The target, ATP-dependent Clp protease adapter protein ClpS 2 from Alphaproteobacteria: MPEITTKPRTKVKPQTERPKLYKVILINDDFTPREFVVTVLKGEFKLSEDQAHRIMITAHRRGVCVVAVFTKDVAETKATRATDAGKAKGYPLLFTTEPEE

The starting binder, a nanobody: QVQLQESGGGLVAAGGSLRLSCAASGNIASINHMGWYRQAPGKERELVASISSGGITNYADSVKGRFTISRDNAKNTVYLAMASLKPEDTAVYYCAALQRLRLSGGPSGFTNQKYWGQGTQVTVSS

The predicted pose of the binder on its target:
Amino acid sequence: MPEITTKPRTKVKPQTERPKLYKVILINDDFTPREFVVTVLKGEFKLSEDQAHRIMITAHRRGVCVVAVFTKDVAETKATRATDAGKAKGYPLLFTTEPEE
Amino acid sequence: QVQLQESGGGLVAAGGSLRLSCAASGNIASINHMGWYRQAPGKERELVASISSGGITNYADSVKGRFTISRDNAKNTVYLAMASLKPEDTAVYYCAALQRLRLSGGPSGFTNQKYWGQGTQVTVSS
């Protein structure tokens, strides 16, 4: 005689989506001095001098470069601070954010 | 579109002065920065001076104290007053403008469009 088992009712927590991440993107402008761009990249994004130079050169060559990836609020805060650092000196320095998809 | 027209270049003796002009026309509303670049033979193009829409000026170290950038908003024109000219200032001078464009819908919503003039020759004889 086969044994009839009840279907166990498994307690399943809802699966959360992974946190949405946002790229911070440097936009080239050709008016902001290259050393100032490097200084901002090192200071705001904790990059090494070599990393900051590569990002600056890539933005110059290709028009844009991804700087880093953070959660939405952190990415927006850092992009705003970095952009404002240039604005305070009269530079058109621009960092933007977009979702990492 | 934005068009940039330079004028005021020419031949001048060392120690002399020139004033370059750059008139902007077309869809000039959102121009964020204007400035002057120069390119000497065999050298890379370099930024000489810039002025923001708010009037903040910046200069290359090699021209500080000798060159002054200014703007006349009524004429949509930027000027470069060049004094105490030296033979090493000999170059083609290019006007440049940066237009900041709002992209639709994005969280940060901006990009840049650059415009260049055709250039005006400045020659400083010794």

The site on ClpS centres on two loops, one carrying Asp30 and Phe31, the other running from Gly90 to Leu94. The second leads into a strand, Phe95 to Glu98, with helical residues nearby. Numbering is sequential along each chain and follows no antibody scheme. All structures and binding effects here are computed; none are measured.

Problem: What does G109R do in the binder's CDR3?

Solution: It outperforms the start in silico and becomes the reference, the design that subsequent substitutions build on. Gly109 has no stable contact, whereas arginine hydrogen-bonds to the backbone of target Thr97 and lies against Thr97 and Glu98. Binder Pro107, Ser108 and Phe110 gain contacts too, suggesting that the loop settles along the strand, although Lys114 stops pressing on target Asp30.

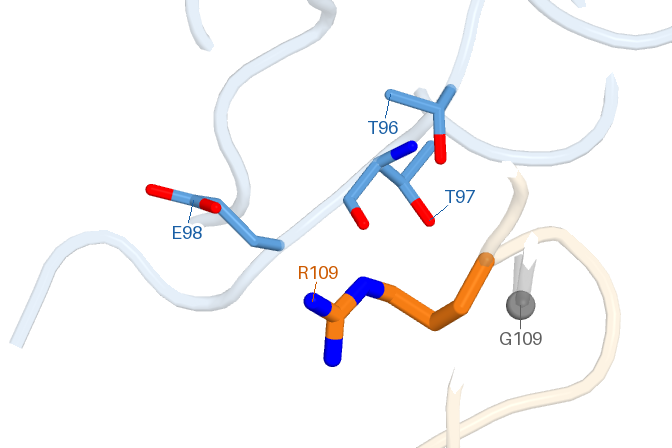
G109R, with the old residue gray, the new one orange, and target Thr96, Thr97 and Glu98 blue. These views use one predicted model apiece and draw its polar contacts as dashes; only those that persist from model to model count as bonds in the text.

Problem: How does G35L fare in CDR1?

Solution: It underperforms by a wide margin in silico. Glycine only grazes target Phe31. Leucine reaches target Pro92, but binder His33, Tyr37 and Ser52 each lose a contact, so the added bulk probably pries the surfaces apart.

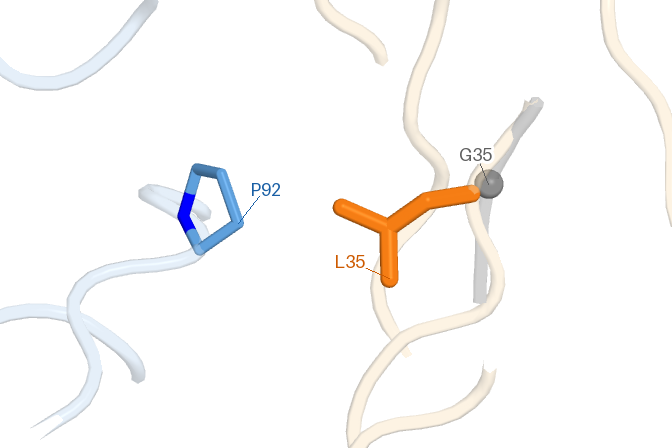
G35L near target Pro92, with the old binder overlaid on the new pose.

Problem: What comes of N58D in CDR2?

Solution: The prediction is about level, and Asn58 stays. Asparagine hydrogen-bonds to the backbone of target Lys89 and rests on Tyr91, while aspartate just brushes target Pro33 and Tyr91. Those asparagine contacts appear dispensable.

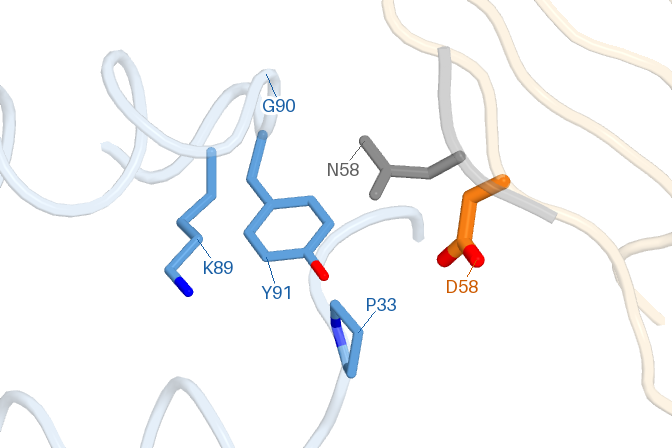
N58D beside target Pro33, Lys89 and Tyr91.

Problem: What about H33N/S108A, in CDR1 and CDR3?

Solution: The pair outperforms the reference in silico, and both are kept. Asn33 retains histidine's contacts with target Phe31 and Pro92, leaves Tyr91 and hydrogen-bonds to the Gly90 backbone. Binder Asn32 now meets target Pro92. Ala108, like serine, touches target Glu76 and bonds to the strand through its backbone. Neither substitution can be credited alone.

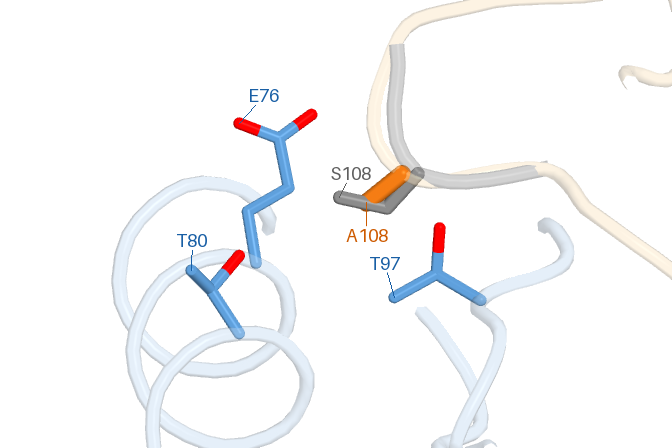
S108A beside target Glu76, Thr80 and Thr97.

Problem: Where does A108Y/R109N take CDR3?

Solution: This variant heavily underperforms in silico. Tyr108 still touches target Glu76 but loses the backbone bonds to Thr96 and Thr97, and Asn109 lacks arginine's bond to target Thr97. Three nearby binder residues also lose contacts. The loop seems to peel away, and either substitution could be responsible.

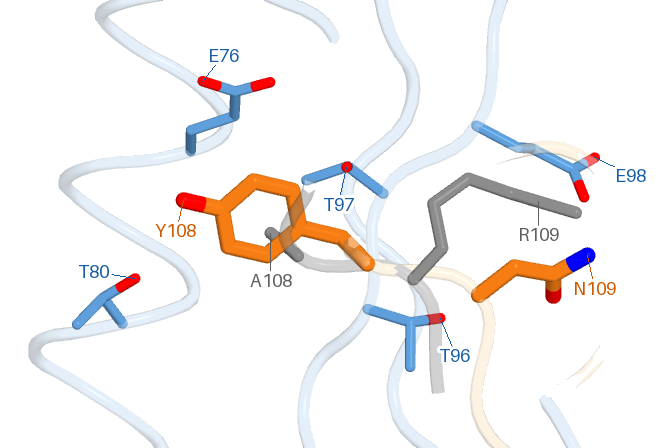
A108Y/R109N with target Glu76, Thr96, Thr97 and Glu98.

Problem: Does F110L in CDR3 make a difference?

Solution: It underperforms in silico. Leucine preserves phenylalanine's contacts with target Leu94 and Thr96, so these do not explain the result. The cost may be indirect, since binder Ala108 loses its bonds to target Thr97 and binder Asn112 leaves target Ile27.

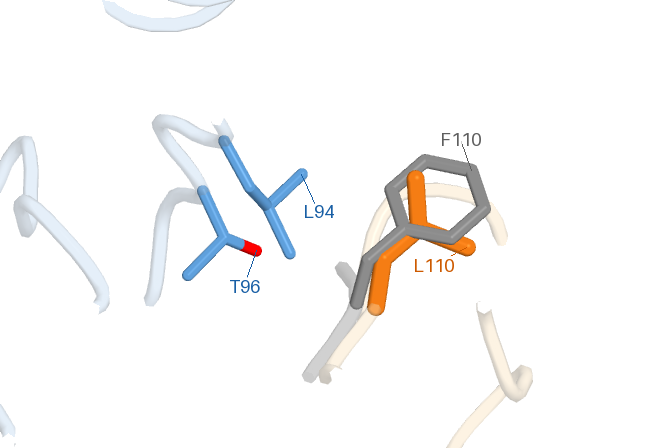
F110L beside target Leu94 and Thr96.

Problem: What happens with K114Q, late in CDR3?

Solution: It roughly ties in silico, so Lys114 remains. Glutamine gives up a salt bridge with target Asp30 and only skims Phe31, which suggests that this charge pair contributes little.

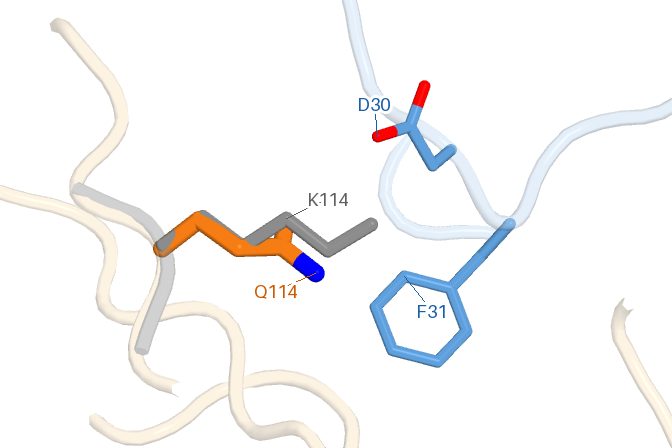
K114Q near target Asp30 and Phe31.

Problem: How does A108T in CDR3 compare?

Solution: Threonine outperforms alanine in silico and joins the reference. It keeps the contact with target Glu76 and the backbone pairing with Thr97, and its hydroxyl adds a hydrogen bond to Thr97. Binder Arg109 gains a salt bridge with target Glu98, though binder Tyr37 loses some contact with target Asp30. Threonine's preference for extended backbones plausibly suits this pairing.

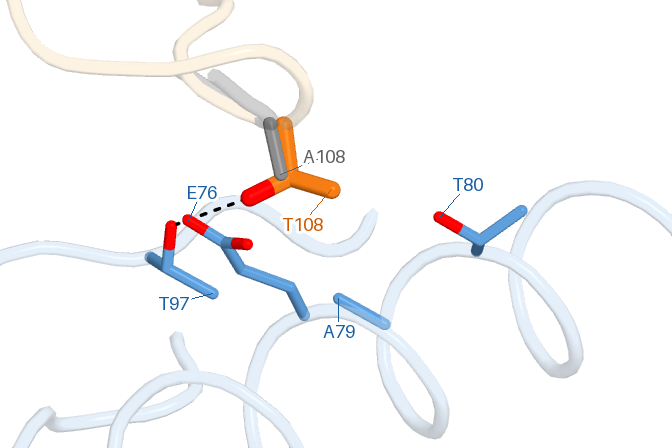
A108T among target Glu76, Ala79, Thr80 and Thr97.

Problem: What does N112M bring to CDR3?

Solution: In silico, it underperforms. Asparagine sits against target Ile27 and hydrogen-bonds to the Asn28 backbone, whereas methionine lies on target Pro92 and Leu94. The new hydrophobic contact apparently cannot replace the polar anchor.

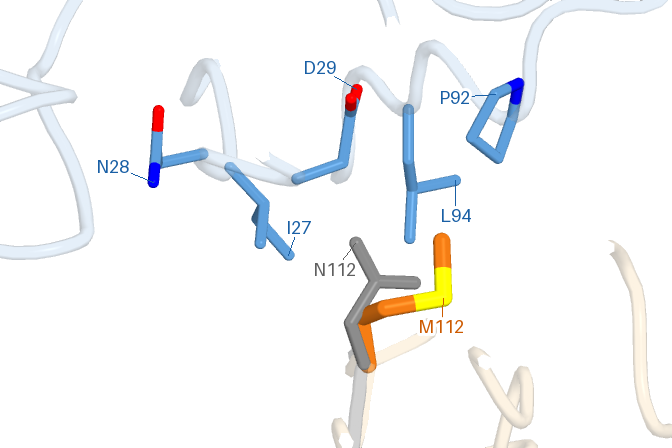
N112M with target Ile27, Asn28, Pro92 and Leu94.

Problem: Back in CDR2, how does N58L do?

Solution: The variant underperforms in silico. Leucine rests on target Pro33 and Tyr91 but loses the bond to Lys89. Aspartate loses that bond without evident cost, so leucine's shape or hydrophobicity is the likelier cause.

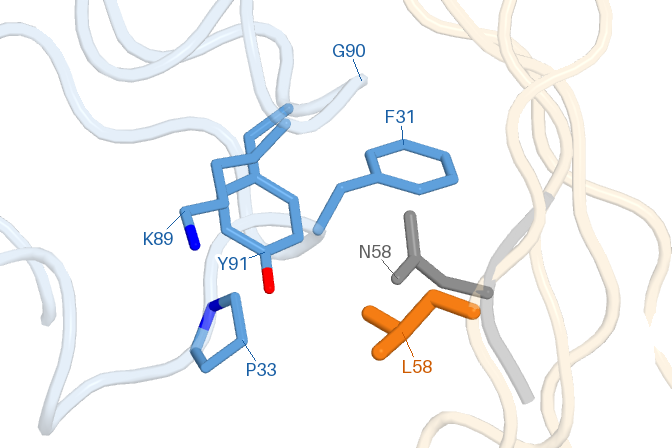
N58L beside target Pro33, Lys89 and Tyr91.

Problem: What is the effect of T111I in CDR3?

Solution: Isoleucine underperforms threonine in silico. Threonine only grazes target Ile27 and Leu94, and isoleucine grazes Leu94 alone. Such faint contacts leave the outcome unexplained.

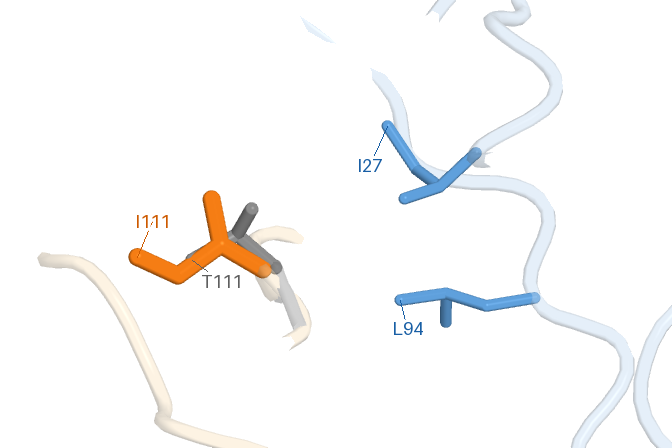
T111I near target Ile27 and Leu94.

Problem: And T111P at the same position?

Solution: It also underperforms in silico, despite fitting more closely against target Ile27 and Leu94. Contacts shift elsewhere: binder Arg100 loses its bond to target Leu93, binder Pro107 leaves target Glu76, and binder Arg109 approaches the like-charged target Lys23. Proline's rigid ring may reshape the loop at a cost exceeding the extra packing.

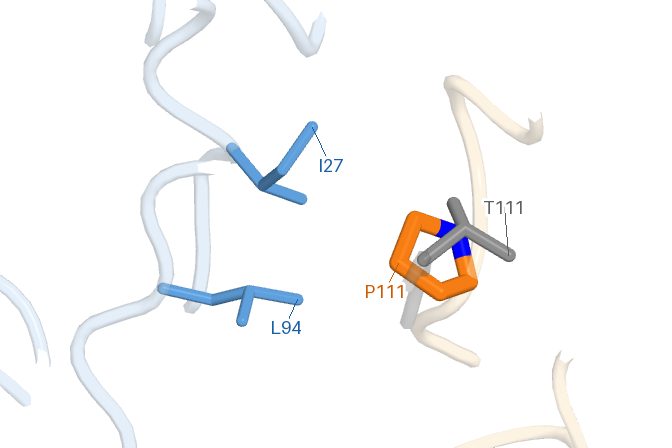
T111P beside target Ile27 and Leu94.

Problem: What follows from T108N in CDR3?

Solution: Asparagine underperforms in silico. Of threonine's contacts, only the backbone pairing with target Thr97 survives, and binder Arg109 loses its bond to that residue. Polarity alone seems insufficient here.

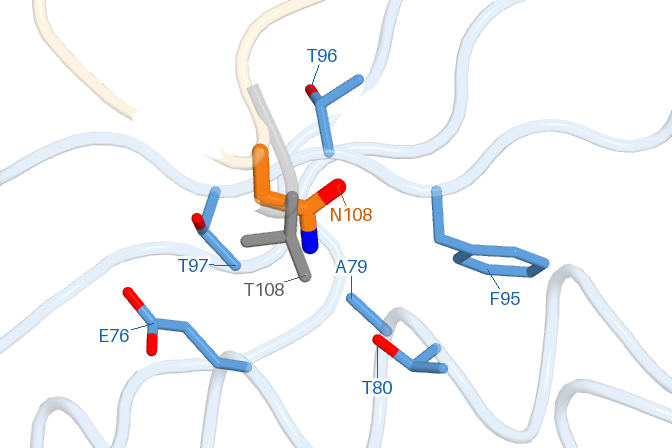
T108N with target Glu76, Thr96 and Thr97.

Problem: How does the design respond to R100S, early in CDR3?

Solution: It underperforms sharply in silico. Arginine hydrogen-bonds to the backbone of target Pro92 and Leu93 while lying along Leu94. Serine hardly reaches Leu94, and binder Asn112 loses its bond to target Asn28. Arginine's length and multiple donors likely anchor this region.

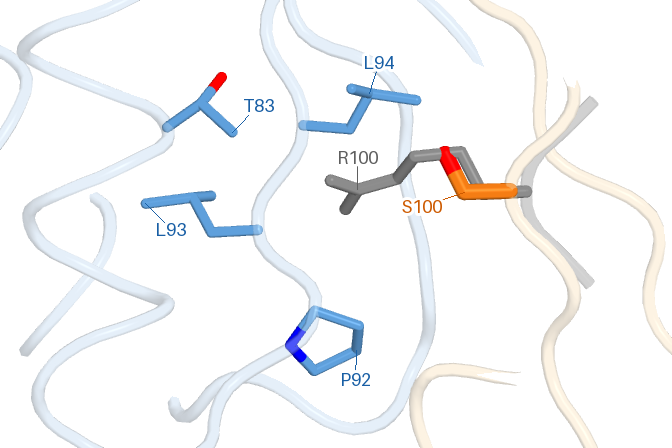
R100S beside target Pro92, Leu93 and Leu94.

Problem: What does T111G change in CDR3?

Solution: Glycine underperforms in silico. Direct contact stays faint, but binder Arg100 and Asn112 lose their bonds to target Leu93 and Asn28, respectively. Together with the isoleucine and proline variants, this suggests that Thr111 helps shape the loop.

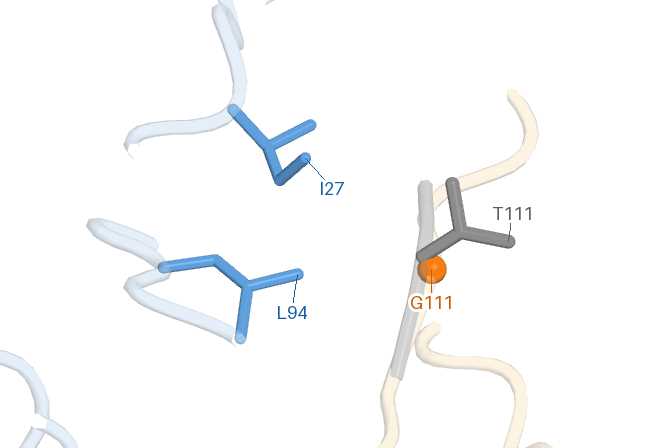
T111G near target Ile27 and Leu94.

Problem: How does R109Y play out in CDR3?

Solution: The variant greatly underperforms in silico. Tyrosine leans on target Thr97 but forfeits arginine's hydrogen bond there, along with the packing and salt bridge at Glu98. This acidic spot appears to prefer a long, positively charged partner.

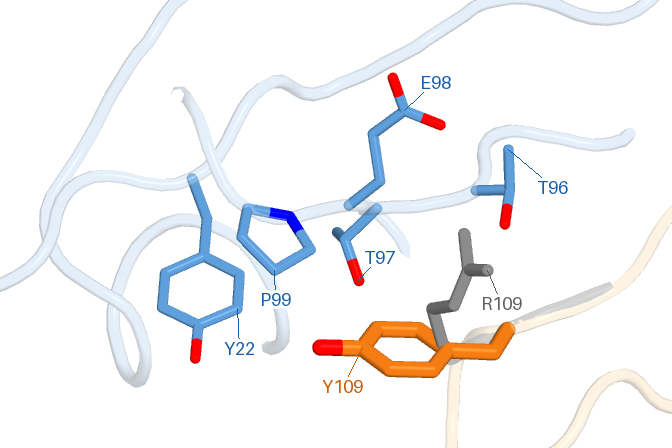
R109Y with target Tyr22, Thr97 and Glu98.

Problem: What about N32G/T111L, spanning CDR1 and CDR3?

Solution: Together they underperform in silico. Glycine drops asparagine's contact with target Pro92, while leucine, like threonine, only brushes target Ile27 and Leu94. Binder Leu98 also parts from target Asp29. The two substitutions' effects cannot be separated.

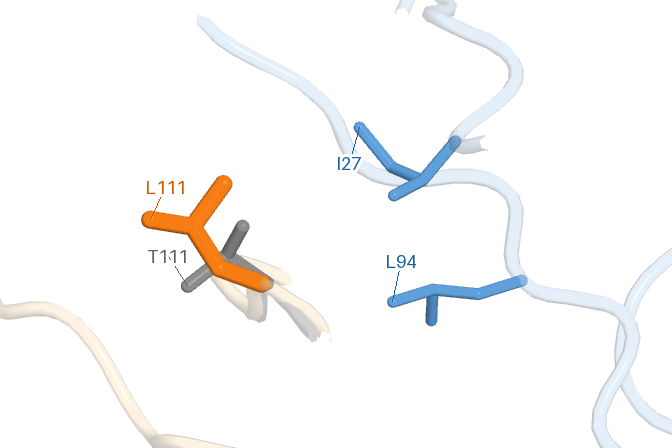
T111L near target Ile27 and Leu94.

Problem: Where does S52V in CDR2 land?

Solution: It underperforms the reference in silico. Both side chains sit against target Gly90, but with valine, binder Asn33 loses its hydrogen bond to that glycine, even as binder Tyr37 regains packing against target Asp30. The branched side chain may crowd this spot.

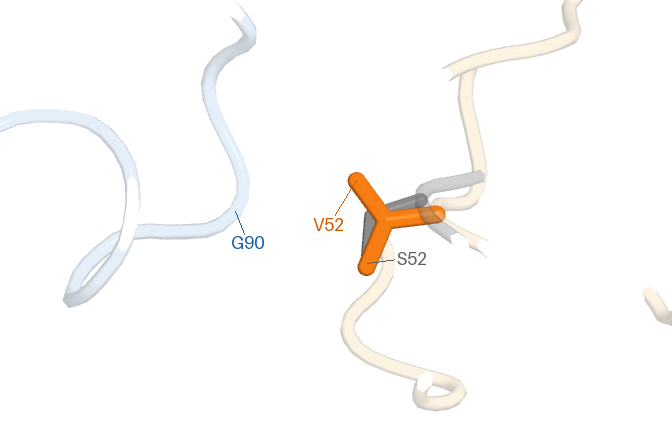
S52V beside target Gly90.

The best design overall carries H33N/S108T/G109R and far outperforms the start in silico, with a confidently predicted interface: QVQLQESGGGLVAAGGSLRLSCAASGNIASINNMGWYRQAPGKERELVASISSGGITNYADSVKGRFTISRDNAKNTVYLAMASLKPEDTAVYYCAALQRLRLSGGPTRFTNQKYWGQGTQVTVSS

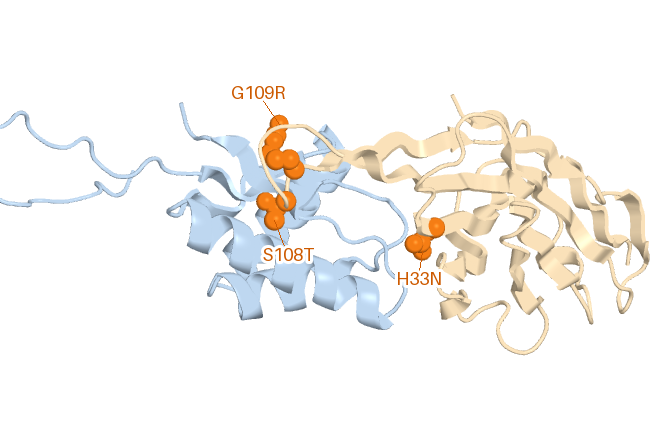
The final complex, with the target pale blue, the binder pale orange and the H33N/S108T/G109R side chains as orange spheres.

The predictions favor a binder whose CDR3 follows the target's exposed backbone. At the strand, that means threonine at binder position 108 pairing with target Thr97, arginine at 109 reaching target Glu98, and phenylalanine at 110 over target Leu94. At the loops, it means hydrogen-bond donors: a long Arg100 for target Pro92 and Leu93, and a compact Asn112 for target Asn28. Binder Thr111 is preferred to every replacement tried, despite making little contact.

Around target Phe31, Gly90 and Pro92, the models favor a close fit from binder Asn33, Tyr37, Leu47 and Leu98, with small residues at 35 and 52. Binder position 58 accepts asparagine or aspartate, and 114 tolerates losing its charge. The predictions argue against adding bulk at the small positions, trading polar residues at 58 or 112 for hydrophobic ones, and gaining local packing at the expense of neighbouring hydrogen bonds to the target's backbone.